# Substitutions in a nanobody against a putative sigma-54 modulation protein

The target, a putative sigma-54 modulation protein from Wenyingzhuangia (possibly one domain of it): MEINFEYPNVSASDRLEAYAIEKLKNLDVKYNFLINADVYFKKENTTSDKTGAICGIRIHGNGVTFFAEASKDNFENAVLEVIKELEPQLKKKKSKLASH

The starting nanobody: QVQLQESGGGLVQAGGSLRLSCAASGSLDGILVMGWYRQAPGKEREFVAGIIGKSITIYADSVKGRFTISRDNDTVYLQMNSLKPEDTAVYYCAAARNYLPRRASFINYWGQGTQVTVSS

The target site comprises a strand, M1 to F5, and a helical surface formed by D14, R15, E17, A18, I21, E22, K25 and D28. All structures and outcomes here come from computation, and none from experiment.

Numbering is sequential along each chain and follows no antibody scheme. Substitutions are always in the nanobody, and each design is built on and compared with the best design so far.

## Design 1: S55T, I56W, Y59I

The starting nanobody cannot be placed reliably on the target, so its contacts are unknown. What do these substitutions in its CDR2 loop do?

Prediction: The combination is expected to be deleterious. Placement remains uncertain, so contacts offer no explanation.

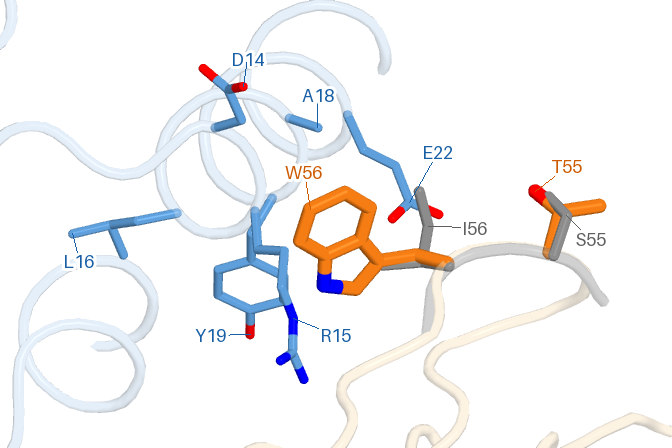
I56W and S55T, overlaid near target D14, R15, A18 and Y19, with old side chains gray, new ones orange and target residues blue. Here and below, any dashes link polar atoms that lie close in one sampled model; the description keeps to bonds found in a majority of the models.

## Design 2: I56V, R103K, F106Y

How do conservative substitutions in CDR2 and CDR3 fare?

Prediction: Mild as they are, they are predicted to be deleterious together, and no dependable pose emerges.

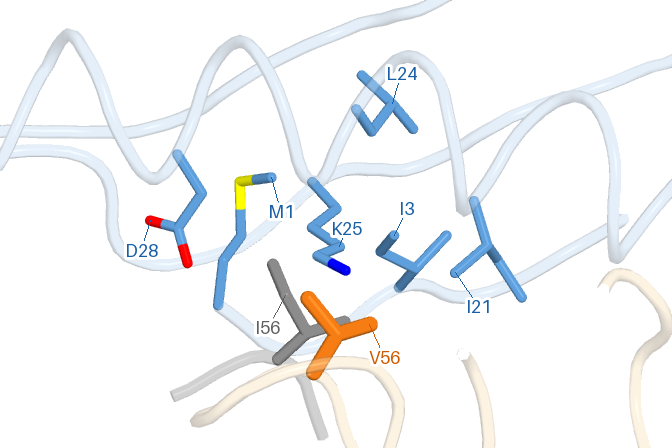
I56V with target M1, I3, K25 and D28.

## Design 3: G30S, I56V

What if the shorter side chain at 56 is paired with serine in place of a flexible CDR1 glycine?

Prediction: This pair is computed to be deleterious, again without a trustworthy interface.

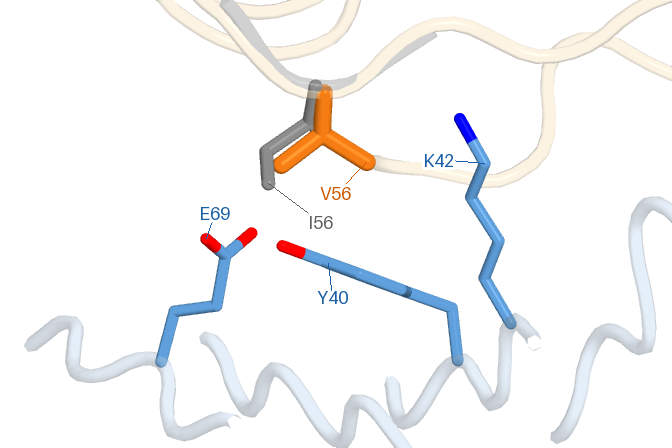
I56V, overlaid near target Y40, K42 and E69.

## Design 4: S55N, R103P

What follows from an amide in CDR2 and a rigid proline replacing a CDR3 arginine?

Prediction: A deleterious effect is predicted, with the nanobody's position still unresolved.

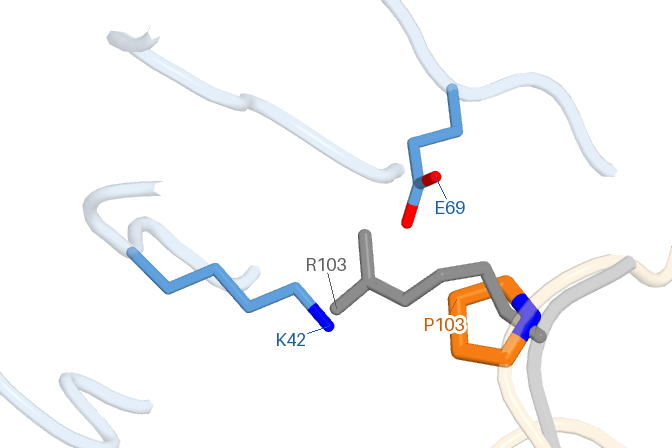
R103P, overlaid near target K42 and E69.

## Design 5: S55D, Y99N

What happens when CDR2 gains a negative charge and CDR3 gives up an aromatic ring?

Prediction: The modelled effect is deleterious. There are no reliable contacts to interpret.

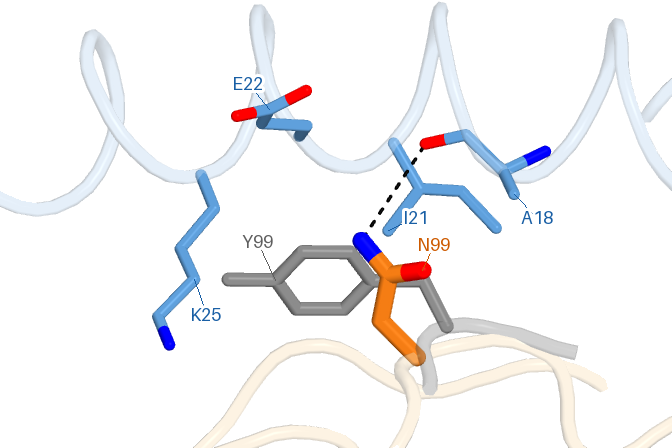
Y99N with target A18, I21, E22 and K25.

## Design 6: S55G, Y99H, R103W

How does glycine in CDR2 combine with histidine and tryptophan in CDR3?

Prediction: The set is predicted to be deleterious, and the docking stays ambiguous.

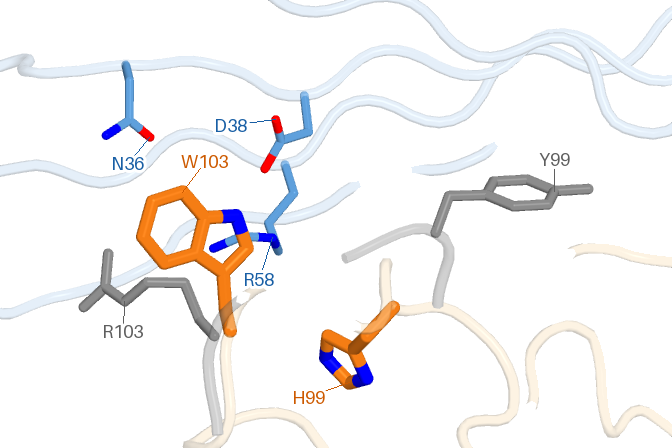
Y99H and R103W, overlaid near target N36, D38 and R58.

## Design 7: S55A, L100M

What comes of removing a CDR2 hydroxyl and making a hydrophobic CDR3 side chain more flexible?

Prediction: These substitutions are also expected to be deleterious, for no evident structural reason. The starting nanobody remains the best design so far.

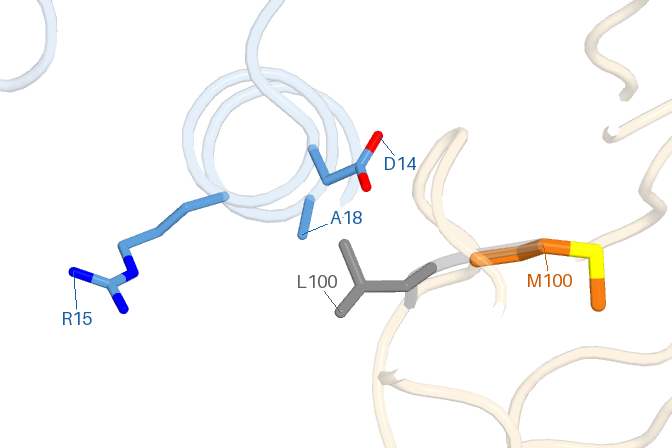
L100M with target D14, R15 and A18.

## Design 8: L100F, S105E, F106Y

None of these CDR3 positions has known contacts yet. What do an added ring, a negative charge and a hydroxyl do?

Prediction: The combination is predicted to be beneficial, and all of it is carried forward. A credible pose appears, with CDR3 on the target helix and CDR2 along the strand. F100 lies against target D14, R15 and A18, and Y106 touches D14, while E105 has no consistent partner. The small A18 may leave room for a flat ring, though no substitution can be credited alone.

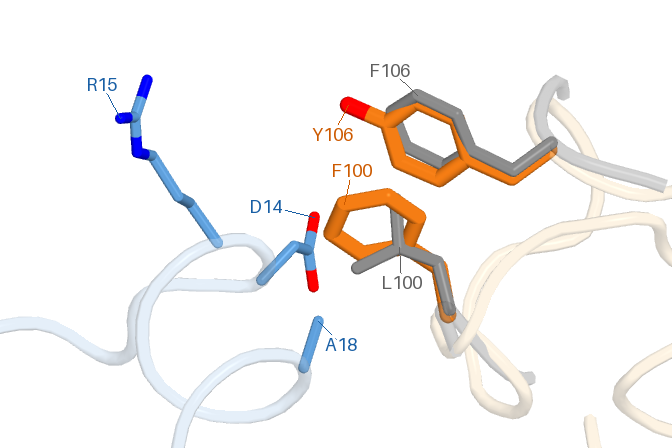
L100F and F106Y with target D14, R15 and A18.

## Design 9: F100L, R103I

Nanobody F100 covers target D14, R15 and A18, while R103 rests against D14 and forms a salt bridge with it. What if both become aliphatic?

Prediction: The pair is computed to be deleterious, and the pose becomes uncertain. Isoleucine cannot pair with aspartate's charge, a plausible cause, although the ring at 100 is lost too.

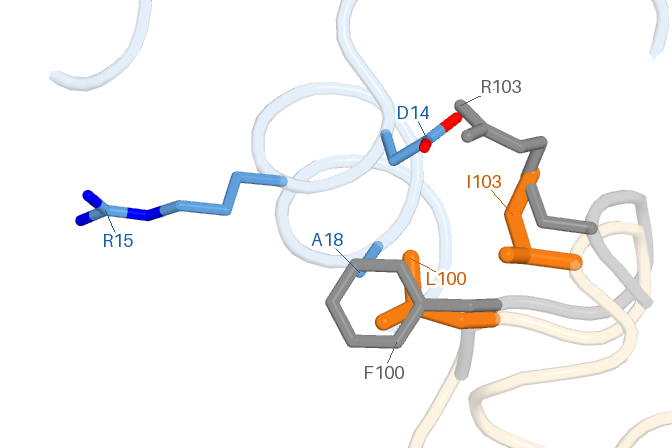
F100L and R103I with target D14, R15 and A18.

## Design 10: I58L, R102Q

Nanobody I58 contacts target I21, and R102 forms a salt bridge with E17. How do an isomer and a neutral amide compare?

Prediction: A strongly deleterious effect is predicted, with no reliable placement. Glutamine gives up the charge pairing, and leucine's different branching may fit I21 less well.

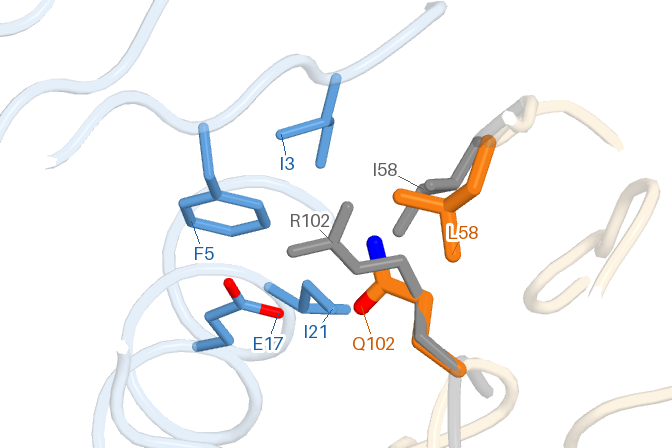
I58L and R102Q, overlaid on the earlier pose near target I3, F5, E17 and I21.

## Design 11: Y59G, F100E, R102K

Nanobody Y59 lies against target E2, F100 against D14, R15 and A18, and R102 pairs with E17. What if both rings go and lysine supplies the positive charge?

Prediction: The design is modelled as strongly deleterious and loses its defined pose. Glycine removes a packing surface, and glutamate may be repelled by target D14. Lysine's own effect cannot be separated.

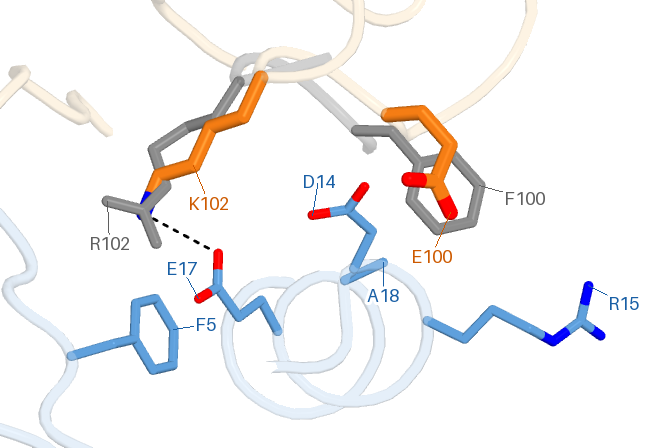
F100E and R102K with target F5, D14, R15, E17 and A18.

## Design 12: S55R, Y99R

Nanobody S55 hydrogen-bonds to target D28 and, backbone to backbone, to M1. Y99 spreads over A18, I21, E22 and K25. What does arginine do at both positions?

Prediction: Despite the nearby acidic residues, the pair is predicted to be strongly deleterious, leaving no dependable interface. Arginine may be too long for the serine's niche, and at 99 it would bring positive charge near target K25.

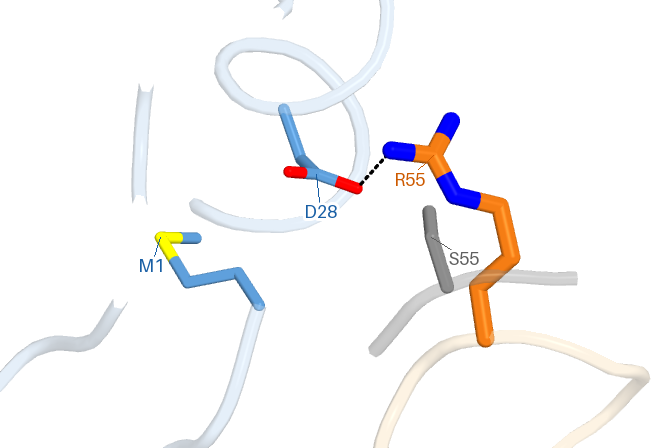
S55R with target M1 and D28.

## Design 13: I52V, I56F

Nanobody I52 touches target I21, and I56 sits among M1, I3, K25 and D28. What if one shrinks and the other grows?

Prediction: The expected effect is strongly deleterious, and the pose is no longer credible. Phenylalanine may crowd the space between target strand and helix, while valine at 52 may fall short of I21.

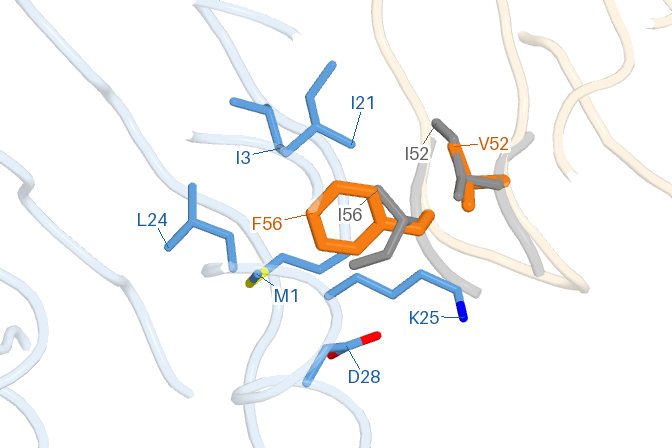
I56F and I52V with target M1, I3, I21, K25 and D28.

## Design 14: T57P, Y99R, Y106L

The backbone of nanobody T57 hydrogen-bonds to that of target M1 and I3. Y99 lies along the helix, and Y106 touches D14. How do these replacements fare?

Prediction: Together they are computed to be strongly deleterious, with placement unresolved. Proline lacks a backbone NH and probably disrupts strand pairing, but the loss of both tyrosines could also matter.

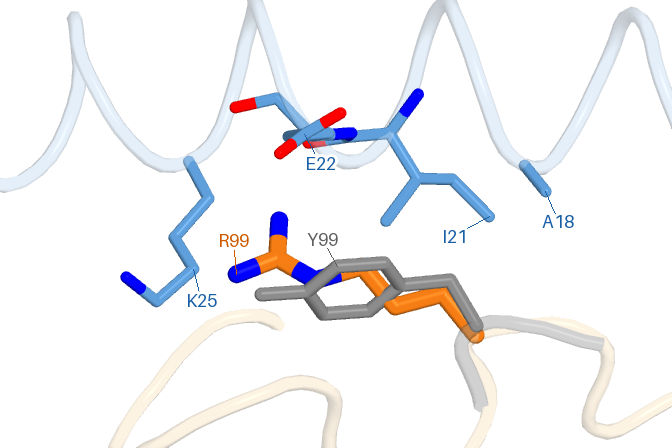
Y99R, overlaid on the earlier pose near target A18, I21, E22 and K25.

## Design 15: N98S, F100L

Nanobody N98 has no persistent target contact, whereas F100 meets D14, R15 and A18. What do smaller side chains do here?

Prediction: The pair is predicted to be neutral and is not kept. S98 also lacks a steady partner. L100 retains D14 and A18 but misses R15, and nanobody P101 loses contact with target I21. Leucine seems tolerable here, which points to R103I as the likelier problem in design 9.

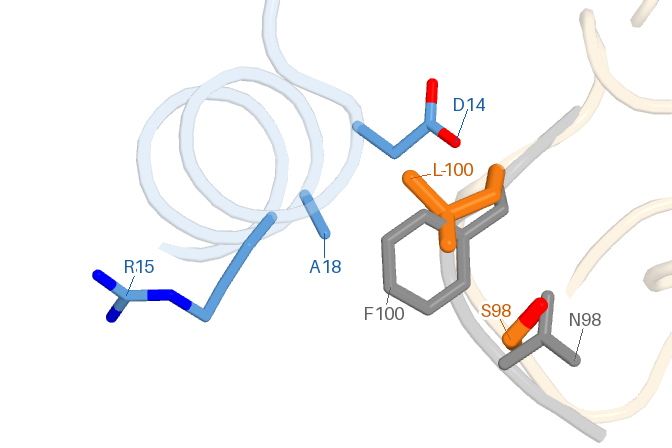
F100L and N98S with target D14, R15 and A18.

## Design 16: R97E, R103K

Nanobody R97 makes no lasting target contact, and R103 pairs with target D14. What follows from reversing one charge and conserving the other?

Prediction: The outcome is predicted to be deleterious, with an uncertain pose. Lysine may not reproduce arginine's hydrogen-bond geometry, or glutamate may disturb CDR3 indirectly.

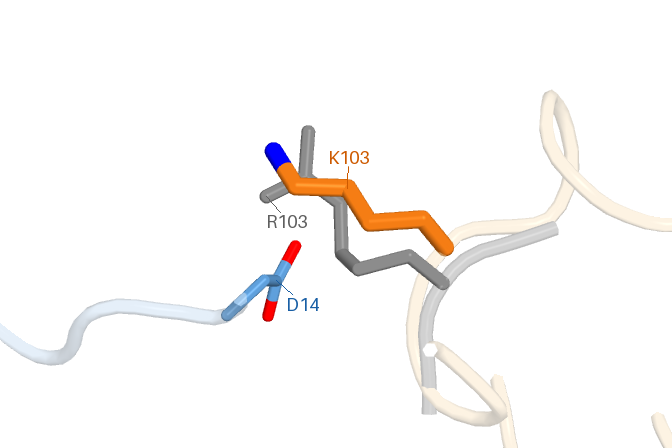
R103K with target D14.

## Design 17: I56V, N98S

Nanobody I56 contacts target M1, I3, K25 and D28, while N98 has no regular partner. What happens when both are shortened?

Prediction: This pairing is computed to be beneficial and becomes the best design so far. V56 keeps I3 and K25, S98 still has no steady contact, and framework K64 now touches target N4. Nanobody Y99 loses E22 and K25, and Y106 loses D14.

Valine may let CDR2 settle against the strand, but the contacts do not clearly explain the gain. I56V also appeared in designs 2 and 3, so its value may depend on the accompanying residues.

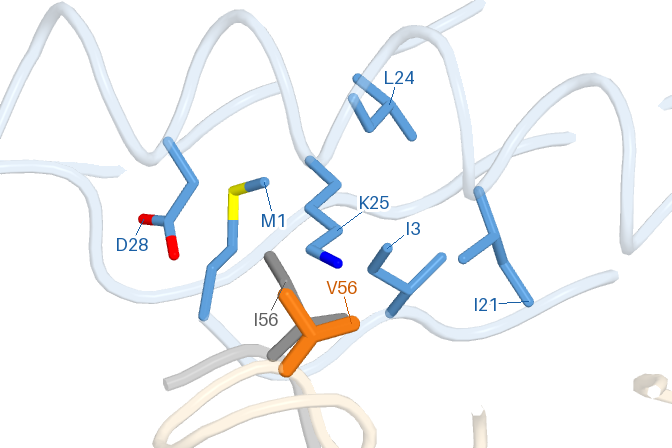
I56V with target M1, I3, K25 and D28.

## Design 18: V56K, P101R

Nanobody V56 rests on target I3 and K25, and P101 now touches D14. What do long, positive side chains do at these positions?

Prediction: A strongly deleterious result is expected, and no reliable pose survives. Lysine would put charge beside the hydrophobic I3 and positive K25 of the target. Arginine might also reshape CDR3.

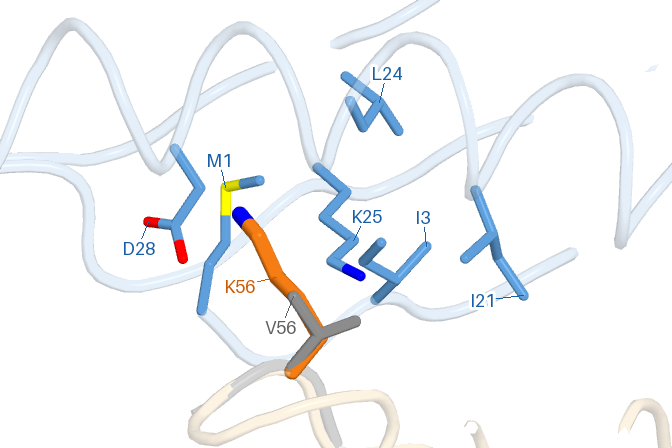
V56K, overlaid on the earlier pose near target M1, I3, K25 and D28.

## Design 19: K54N, P101L

Nanobody K54 has no stable target contact, and P101 touches target D14. What if the lysine becomes neutral and the proline becomes leucine?

Prediction: The pair is predicted to be strongly beneficial, and both substitutions are kept. N54 has no steady partner, and L101 only grazes target I21. Elsewhere, nanobody Y99 regains E22, Y106 both touches and hydrogen-bonds to D14, and K64 no longer packs against N4. Releasing proline's constraint may let CDR3 seat better, though removing the charge at 54 could contribute.

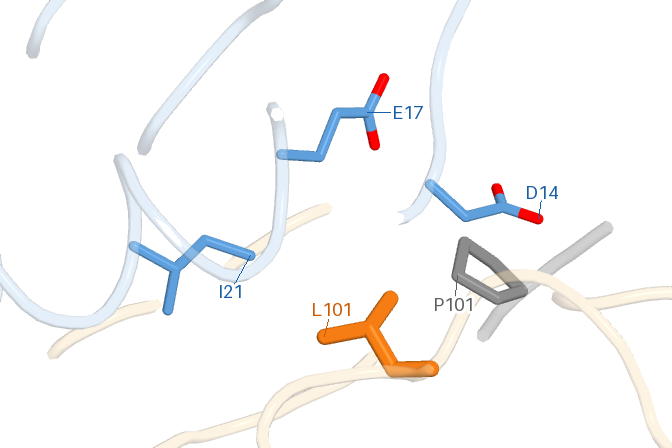
P101L with target D14, E17 and I21.

## The resulting nanobody

Design 19 is the best overall, carrying K54N, I56V, N98S, L100F, P101L, S105E and F106Y. Its interface is modelled with confidence and predicted to be far better than that of the start.

Its sequence: QVQLQESGGGLVQAGGSLRLSCAASGSLDGILVMGWYRQAPGKEREFVAGIIGNSVTIYADSVKGRFTISRDNDTVYLQMNSLKPEDTAVYYCAAARSYFLRRAEYINYWGQGTQVTVSS

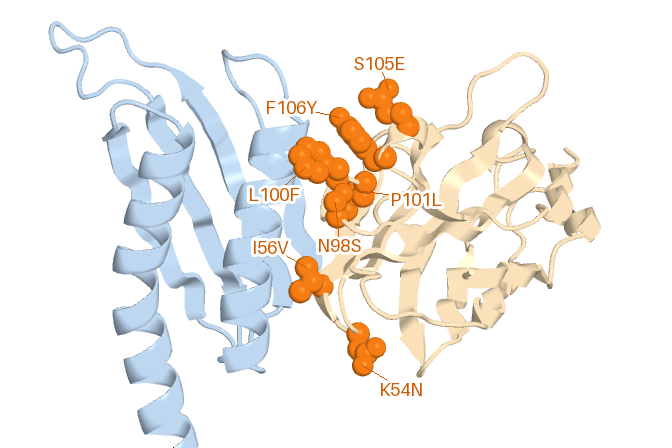
The final complex, with the target pale blue, the nanobody pale orange and side chains that differ from the start as orange spheres.

## What the predictions favor for this target

Along the target strand, the predictions favor backbone pairing, with nanobody S55 bonded to M1 and T57 to M1 and I3. The small, polar S55 also hydrogen-bonds to target D28. Nanobody Y59 rests on E2, and K64 hydrogen-bonds to N4. Compact, branched hydrophobic residues suit the adjoining surface: I52 and I58 meet target I21, and V56 meets I3, K25 and D28.

On the helix, they favor rings for packing and arginines for the acidic residues. Nanobody Y99 covers target A18, I21 and E22, and F100 covers D14, R15 and A18, although leucine there appears tolerable. R102 pairs with target E17 and R103 with D14, which also hydrogen-bonds to Y106. Leucine at 101 accompanies the largest predicted gain despite little direct contact.

The predictions argue against proline at 57, bulky or charged residues at 55 and 56, charge at 99 and 100, and replacing the arginines at 102 and 103, even with lysine. Each was tried alongside other substitutions, so these cautions remain inferences.